Client: Which surface of the target does this nanobody cover?

Consultant: A mostly helical patch, with adjoining loops, on an integrase from Pseudomonadaceae, possibly just one domain of it. All structures and binding outcomes here are computed, not measured.

Client: The target sequence is: MHPLVEAVHHSTKRYRKKGGKANRRQQHARMIKFSQFCAAEGLNSPQQIGARQVIRYWRTEPMMRLADKTLENHYYALVILWELCGKSGTPPRPFMKAEREQRSQP

The starting nanobody is: DVQLQESGGGLVQAGGSLRLSCAASGSVDDFWFMGWWRQAPGKEREFVARIIDEDSTLLADSVKGRFTISIDSAENTLALQMNRLKPEDTAVYYCFARRDRGYWGQGTQVTVSS

Numbering runs sequentially along each chain, with no antibody scheme, and edits are always to the binder. Its CDR1 residue Trp32 rests against target Thr12, Arg14, Tyr15, Ile80 and Leu84, and its Phe33 against target Glu83 and Leu84. What do p.Trp32Ile and p.Phe33Glu together do to binding?

Consultant: Predicted binding becomes far weaker, with no reliable placement of the binder. Losing both rings and putting an acid near target Glu83 could each hurt. The starting design remains the template, the best so far, on which each variant is built.

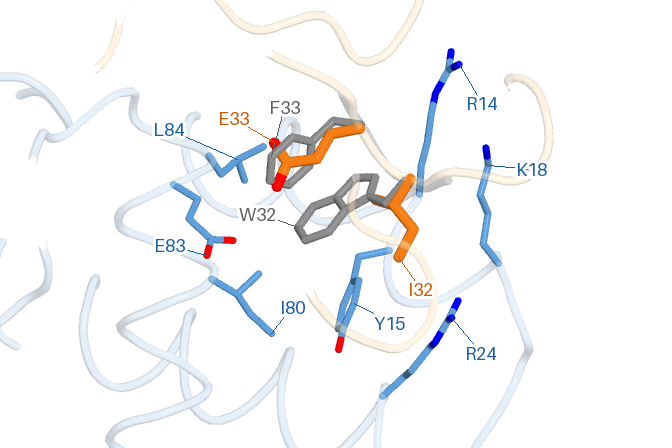
Edits p.Trp32Ile and p.Phe33Glu are overlaid on the template's pose, old side chains gray, new ones orange, and target residues, including Tyr15, Glu83 and Leu84, blue. Dashes in these pictures mark polar contacts in a single prediction; a bond that most other predictions lack is treated as absent in the text.

Client: Binder Ile52, in CDR2, contacts target Arg14 and Leu84; binder Arg98, in CDR3, lies against target Ile80 and salt-bridges Glu83. Suppose p.Ile52Val and p.Arg98Ile were present. Would the binder be poorer?

Consultant: Yes, far poorer in the prediction. No convincing complex emerges. The lost salt bridge is a plausible cause, though the edits aren't separated.

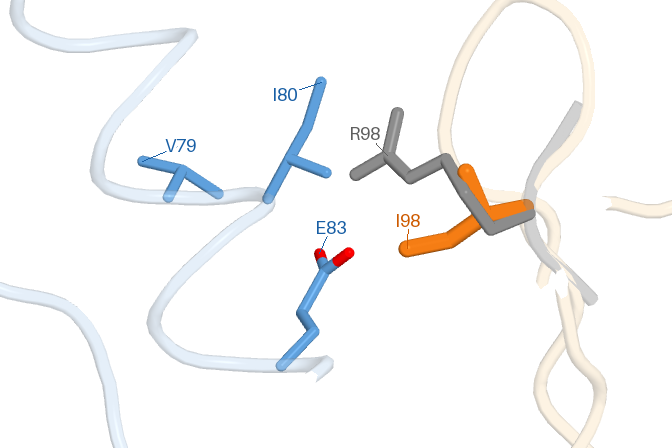
Edit p.Arg98Ile is overlaid on the template's pose beside target Val79, Ile80 and Glu83.

Client: Binder Leu58 touches target Cys85. Does p.Leu58Ile, with p.Trp32Ser replacing the ring beside target Tyr15, weaken binding?

Consultant: Yes, modelled binding is weaker. Binder Ser32 retains only target Tyr15 and adds a hydrogen bond to Arg24, while binder Ile58 grazes target Ser11 and Leu84. New contacts elsewhere apparently cannot replace the lost packing.

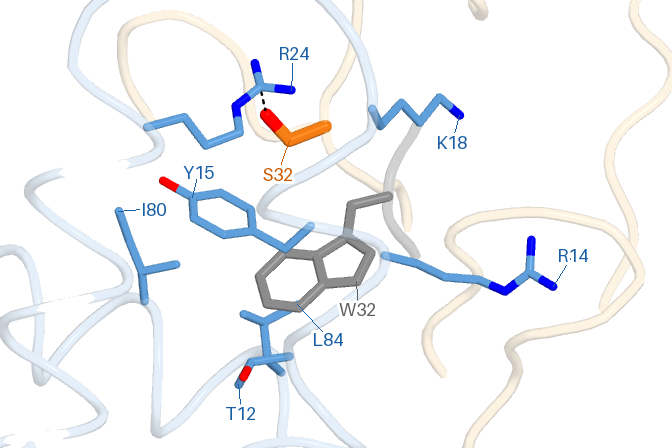
Edit p.Trp32Ser appears with target Tyr15, Arg24 and Leu84.

Client: Would p.Trp32Phe alone, on that same patch, improve our hit?

Consultant: Yes, a predicted improvement, and it becomes the template. Phenylalanine keeps target Thr12, Arg14, Tyr15, Ile80 and Leu84 as partners. The contacts therefore don't explain the gain; perhaps the smaller ring fits more comfortably.

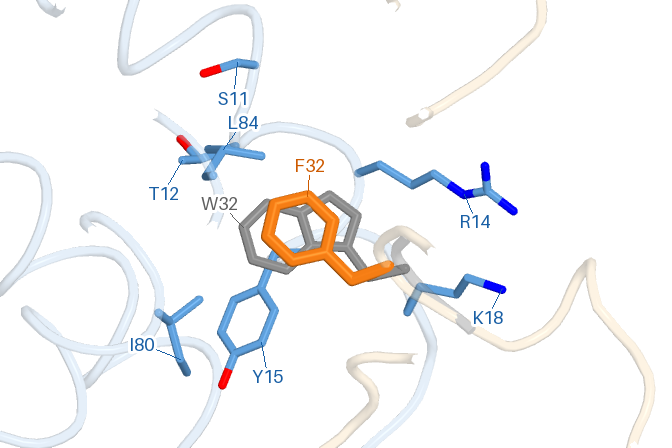
Edit p.Trp32Phe sits among target Thr12, Tyr15, Ile80 and Leu84.

Client: Which way does binding move with p.Phe32Gln, replacing that ring, plus p.Arg98Lys, at the bridge to target Glu83?

Consultant: Sharply downward, by prediction, with no dependable binding geometry. Glutamine is polar, and lysine keeps the charge but lacks arginine's reach and flat hydrogen-bonding tip. Either might be responsible.

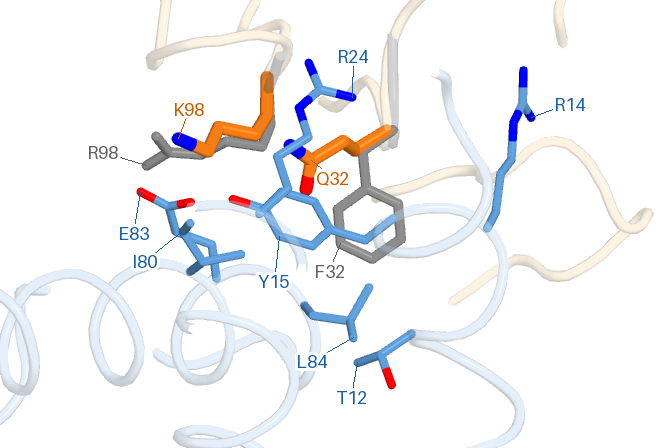
Edits p.Phe32Gln and p.Arg98Lys are overlaid on the template's pose near target Tyr15, Ile80 and Glu83.

Client: How does p.Arg98Tyr alone, at the contact with target Ile80 and Glu83, compare with the template?

Consultant: Its predicted affinity falls far short, and its placement is uncertain. This isolates binder Arg98 as important, probably because a neutral ring cannot balance the glutamate's charge.

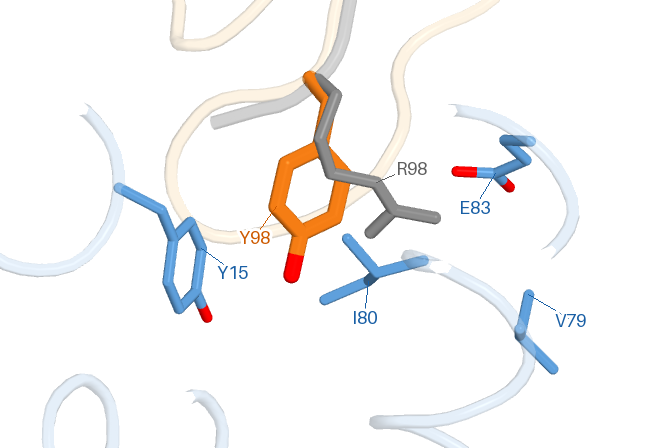
Edit p.Arg98Tyr is overlaid on the template's pose beside target Ile80 and Glu83.

Client: Binder Asp30 just brushes target Lys18. What follows from p.Asp30Leu?

Consultant: Binding is expected to weaken. Leucine brushes the same lysine. Binder Phe31 gains a backbone hydrogen bond to it, while binder Ile52 loses one to target Arg14. Possibly the greasy side chain finds nowhere to bury itself.

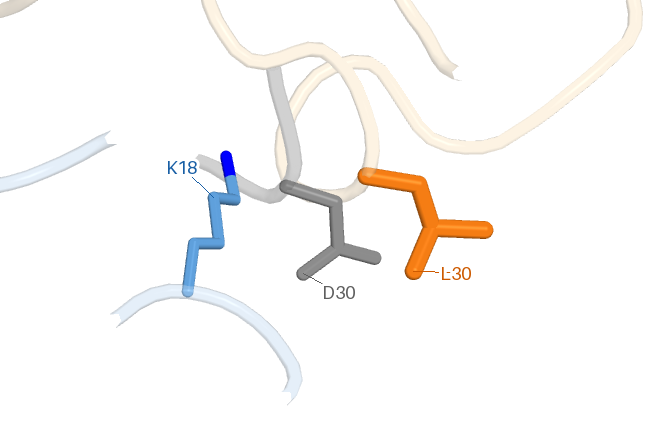
Edit p.Asp30Leu is shown beside target Lys18.

Client: In this template, binder Asp100 only grazes target Arg24. With p.Asp100Gln, would the binder be poorer?

Consultant: No, it is predicted to be about as good, so the template stays. Glutamine skims target Asn23 and Arg24, seemingly trading one marginal contact for another.

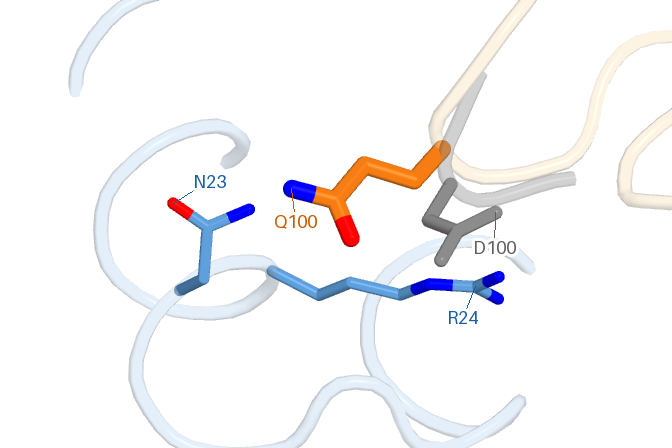
Edit p.Asp100Gln appears with target Asn23 and Arg24.

Client: Does p.Asp100Ser, at that same light contact, weaken binding?

Consultant: No, computed binding is essentially unchanged, and the template stays. Serine makes no lasting contact, and binder Ile52 loses its backbone hydrogen bond to target Arg14. Neither seems to matter much here.

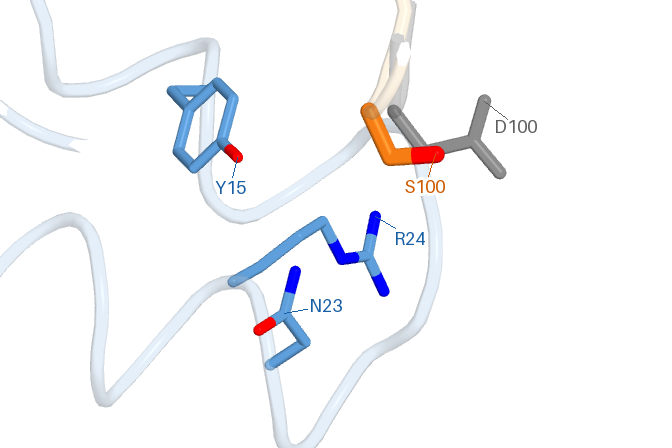
Edit p.Asp100Ser is shown with target Tyr15, Asn23 and Arg24.

Client: Would p.Phe32Leu, at the patch around target Tyr15, plus p.Asp100Leu, near target Arg24, improve our hit?

Consultant: No, a large predicted setback, without a credible docked arrangement. Losing the aromatic ring is my suspect, although leucine at binder position 100 isn't tested alone.

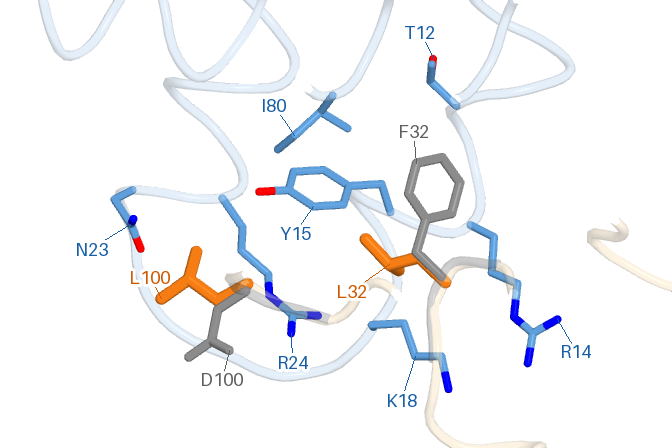
Edits p.Phe32Leu and p.Asp100Leu are overlaid on the template's pose near target Tyr15, Arg24 and Ile80.

Client: Binder Ile52 now rests on target Ser11 and Leu84, with its backbone hydrogen bond to Arg14; binder Ser56 has no stable partner. Where does binding go with p.Ile52Val and p.Ser56Asp?

Consultant: Upward in the prediction, and both edits join the template. Binder Asp56 hydrogen-bonds to target Ser11, the valine only skims target Ser11 and Leu84, and binder Phe32 loses target Arg14. The new bond or the reduced bulk could be helping.

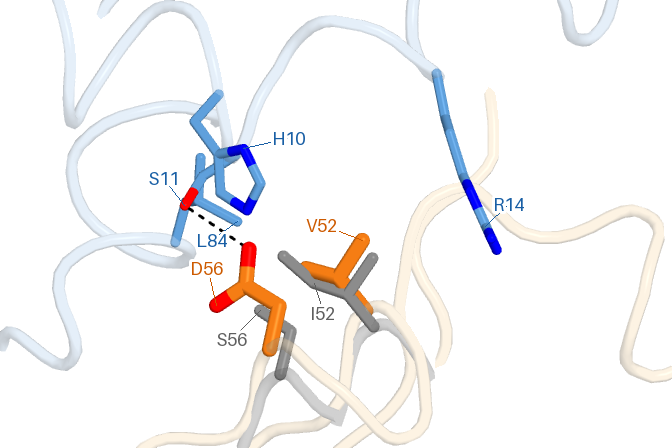
Edits p.Ile52Val and p.Ser56Asp appear with target Ser11, Arg14 and Leu84.

Client: Binder Asp53 salt-bridges target Arg14, and binder Leu58 still touches target Cys85. How does p.Asp53Glu with p.Leu58Gln compare with the template?

Consultant: It falls short in predicted affinity. The glutamate merely grazes target Lys13 and Arg14, and the glutamine hydrogen-bonds to the backbone of target Cys85. New backbone bonds to target Arg14 apparently don't repay the lost bridge and packing.

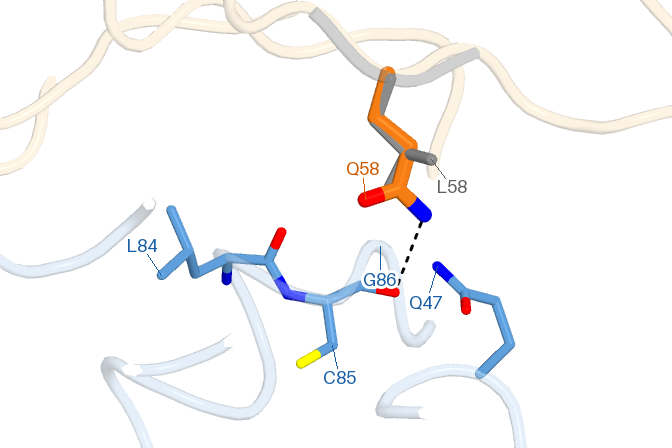
Edit p.Leu58Gln is shown near target Gln47 and Cys85.

Client: Binder Asp56 bonds to target Ser11, and in this template binder Asp100 salt-bridges target Arg24. What is the effect of p.Asp56Ser with p.Asp100Glu?

Consultant: Practically none on predicted binding, so the template stays. Glutamate keeps the bridge, serine brushes target His10 and Ser11, and some framework contacts shift. This suggests that binder Asp56 is dispensable, though compensation is possible.

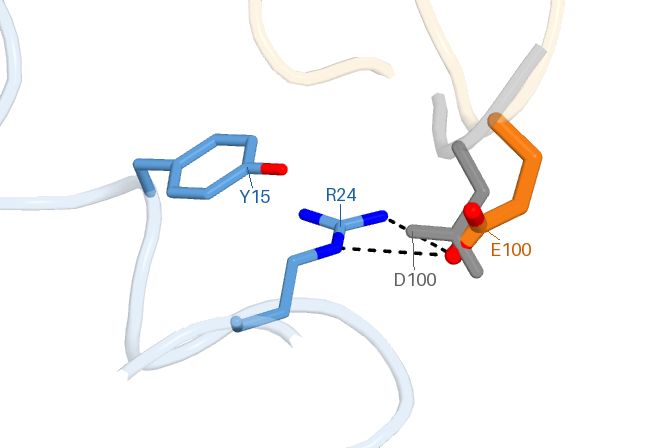
Edit p.Asp100Glu appears with target Tyr15 and Arg24.

Client: Binder Asp30 lightly touches target Lys18, as binder Arg99 does target Arg24. Suppose we had p.Asp30Ser and p.Arg99Asp. A poorer binder?

Consultant: No, a better one by prediction, and both edits enter the template. Serine has no persistent contact, and aspartate still only grazes target Arg24. Swapping repulsion for attraction near that arginine may help, but neither edit is isolated.

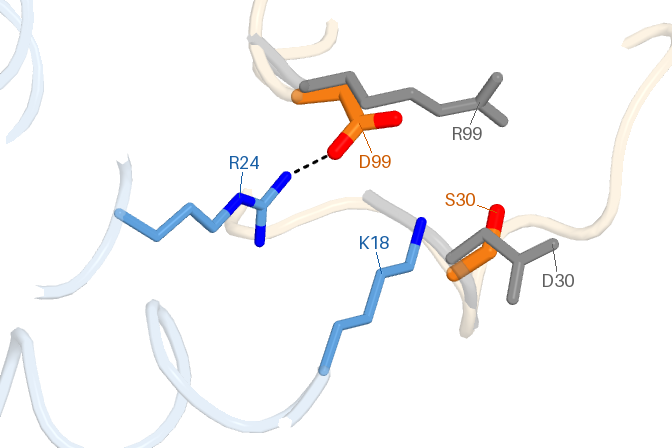
Edits p.Arg99Asp and p.Asp30Ser are shown with target Lys18 and Arg24.

Client: Binder Arg50 lies against target Leu84 and hydrogen-bonds to its backbone. Does p.Arg50Tyr, with p.Asp100Ser at the bridge to target Arg24, weaken binding?

Consultant: Yes, it is modelled as far weaker, with no trustworthy complex. Both polar links are presumably lost.

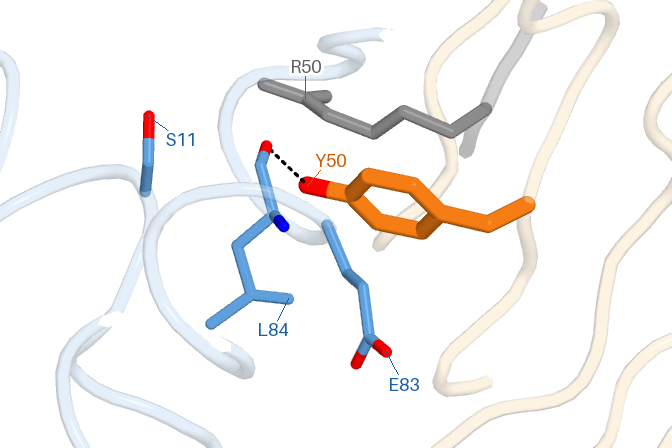
Edit p.Arg50Tyr is overlaid on the template's pose near target Ser11, Glu83 and Leu84.

Client: At those same contacts, would p.Arg50Tyr with p.Asp100Glu improve our hit?

Consultant: No, another large predicted setback, again without a settled placement. Since glutamate is tolerated in an earlier variant, losing binder Arg50 is the likelier cause; tyrosine may be unable to reproduce its bond to the target backbone.

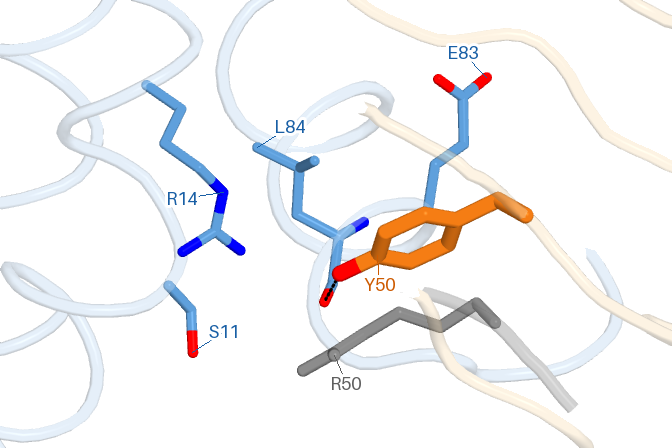
Edit p.Arg50Tyr is overlaid on the template's pose beside target Arg14, Glu83 and Leu84.

Client: Which way does binding move with p.Asp100Thr alone, at the bridge to target Arg24?

Consultant: Downward, as computed. A hydrogen bond replaces the salt bridge. Charge probably matters now that the bridge is formed; the tolerated glutamine and serine belong to a template lacking it.

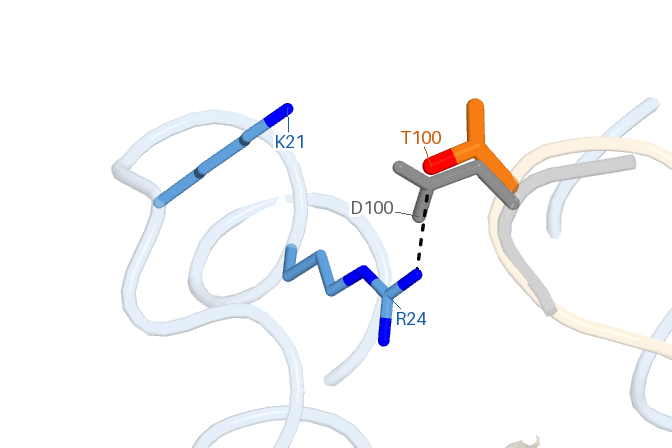
Edit p.Asp100Thr appears with target Lys21 and Arg24.

Client: Binder Val52 skims target Ser11, Arg14 and Leu84, and binder Asp99 skims target Arg24. How does p.Val52Ile with p.Asp99Asn compare?

Consultant: It falls short of the template in predicted affinity. Isoleucine packs more closely on the same residues and regains the backbone bond to target Arg14, while asparagine brushes target Arg24 and Ile80. More contact needn't help: the added bulk or the lost charge may outweigh it.

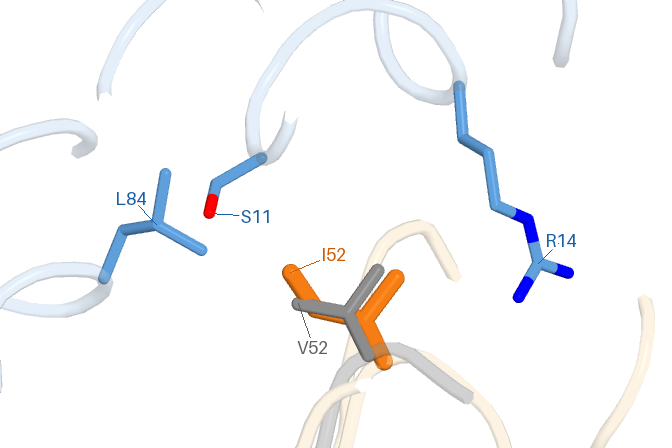
Edit p.Val52Ile sits beside target Ser11, Arg14 and Leu84.

Client: Binder Phe33 rests on target Glu83 and Leu84. What does p.Phe33Tyr do, together with p.Asp100Asn at the bridge to target Arg24?

Consultant: Predicted binding becomes far weaker. Tyrosine keeps the packing and hydrogen-bonds to target Glu83, but asparagine only grazes target Tyr15 and Arg24, and binder Phe32 loses target Ser11. The broken bridge and the cost of burying a hydroxyl might both contribute.

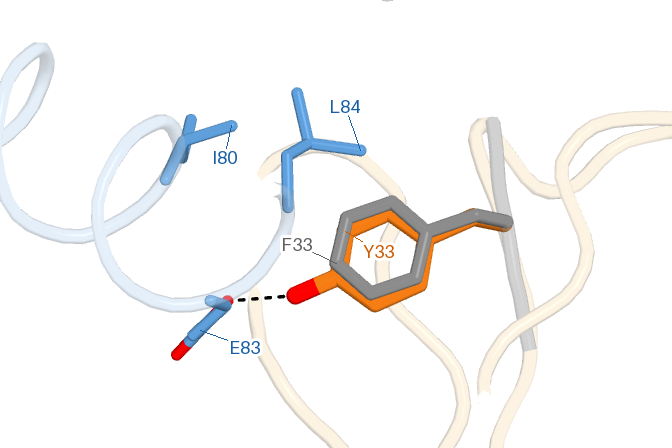
Edit p.Phe33Tyr is shown with target Ile80, Glu83 and Leu84.

Client: Which design comes out best overall?

Consultant: The one carrying p.Asp30Ser, p.Trp32Phe, p.Ile52Val, p.Ser56Asp and p.Arg99Asp. It is predicted to bind far better than the start, with a confidently modelled interface.

Its sequence is: DVQLQESGGGLVQAGGSLRLSCAASGSVDSFFFMGWWRQAPGKEREFVARIVDEDDTLLADSVKGRFTISIDSAENTLALQMNRLKPEDTAVYYCFARDDRGYWGQGTQVTVSS

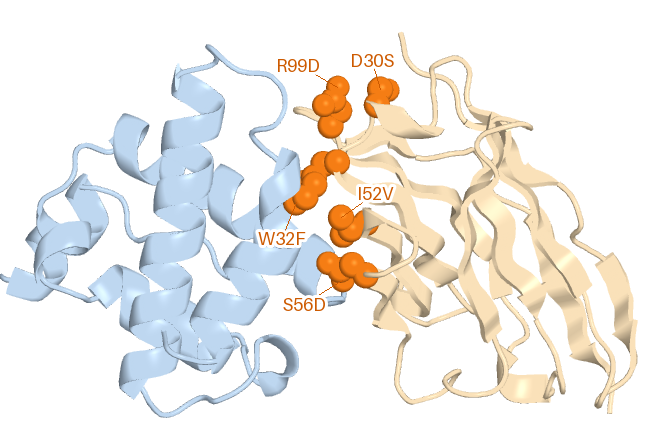
The whole final complex shows the target in pale blue and the binder in pale orange, with side chains that differ from the start as orange spheres.

Client: So what does this target want from a binder?

Consultant: The predictions favor an aromatic centre, with binder Phe32 and Phe33 covering target Tyr15, Ile80, Glu83 and Leu84. Beside it, they favor binder Arg98 pairing with target Glu83 and, probably, binder Arg50 holding the backbone of target Leu84. Binder Trp37, Phe47 and Phe96 also make contact but are untested.

Around that centre, they favor acids facing the target's arginines: binder Asp53 at target Arg14, and aspartate or glutamate at binder position 100 for target Arg24. The binder's Asp53, like its Ser30, Val52, Asp56, Leu58 and Asp99, has support only from paired edits. Avoid what accompanies the predicted losses: nonaromatic residues at binder position 32, polar groups at 33, leucine at 30, replacing Arg50 or Arg98, and neutralizing position 100 once its salt bridge is formed.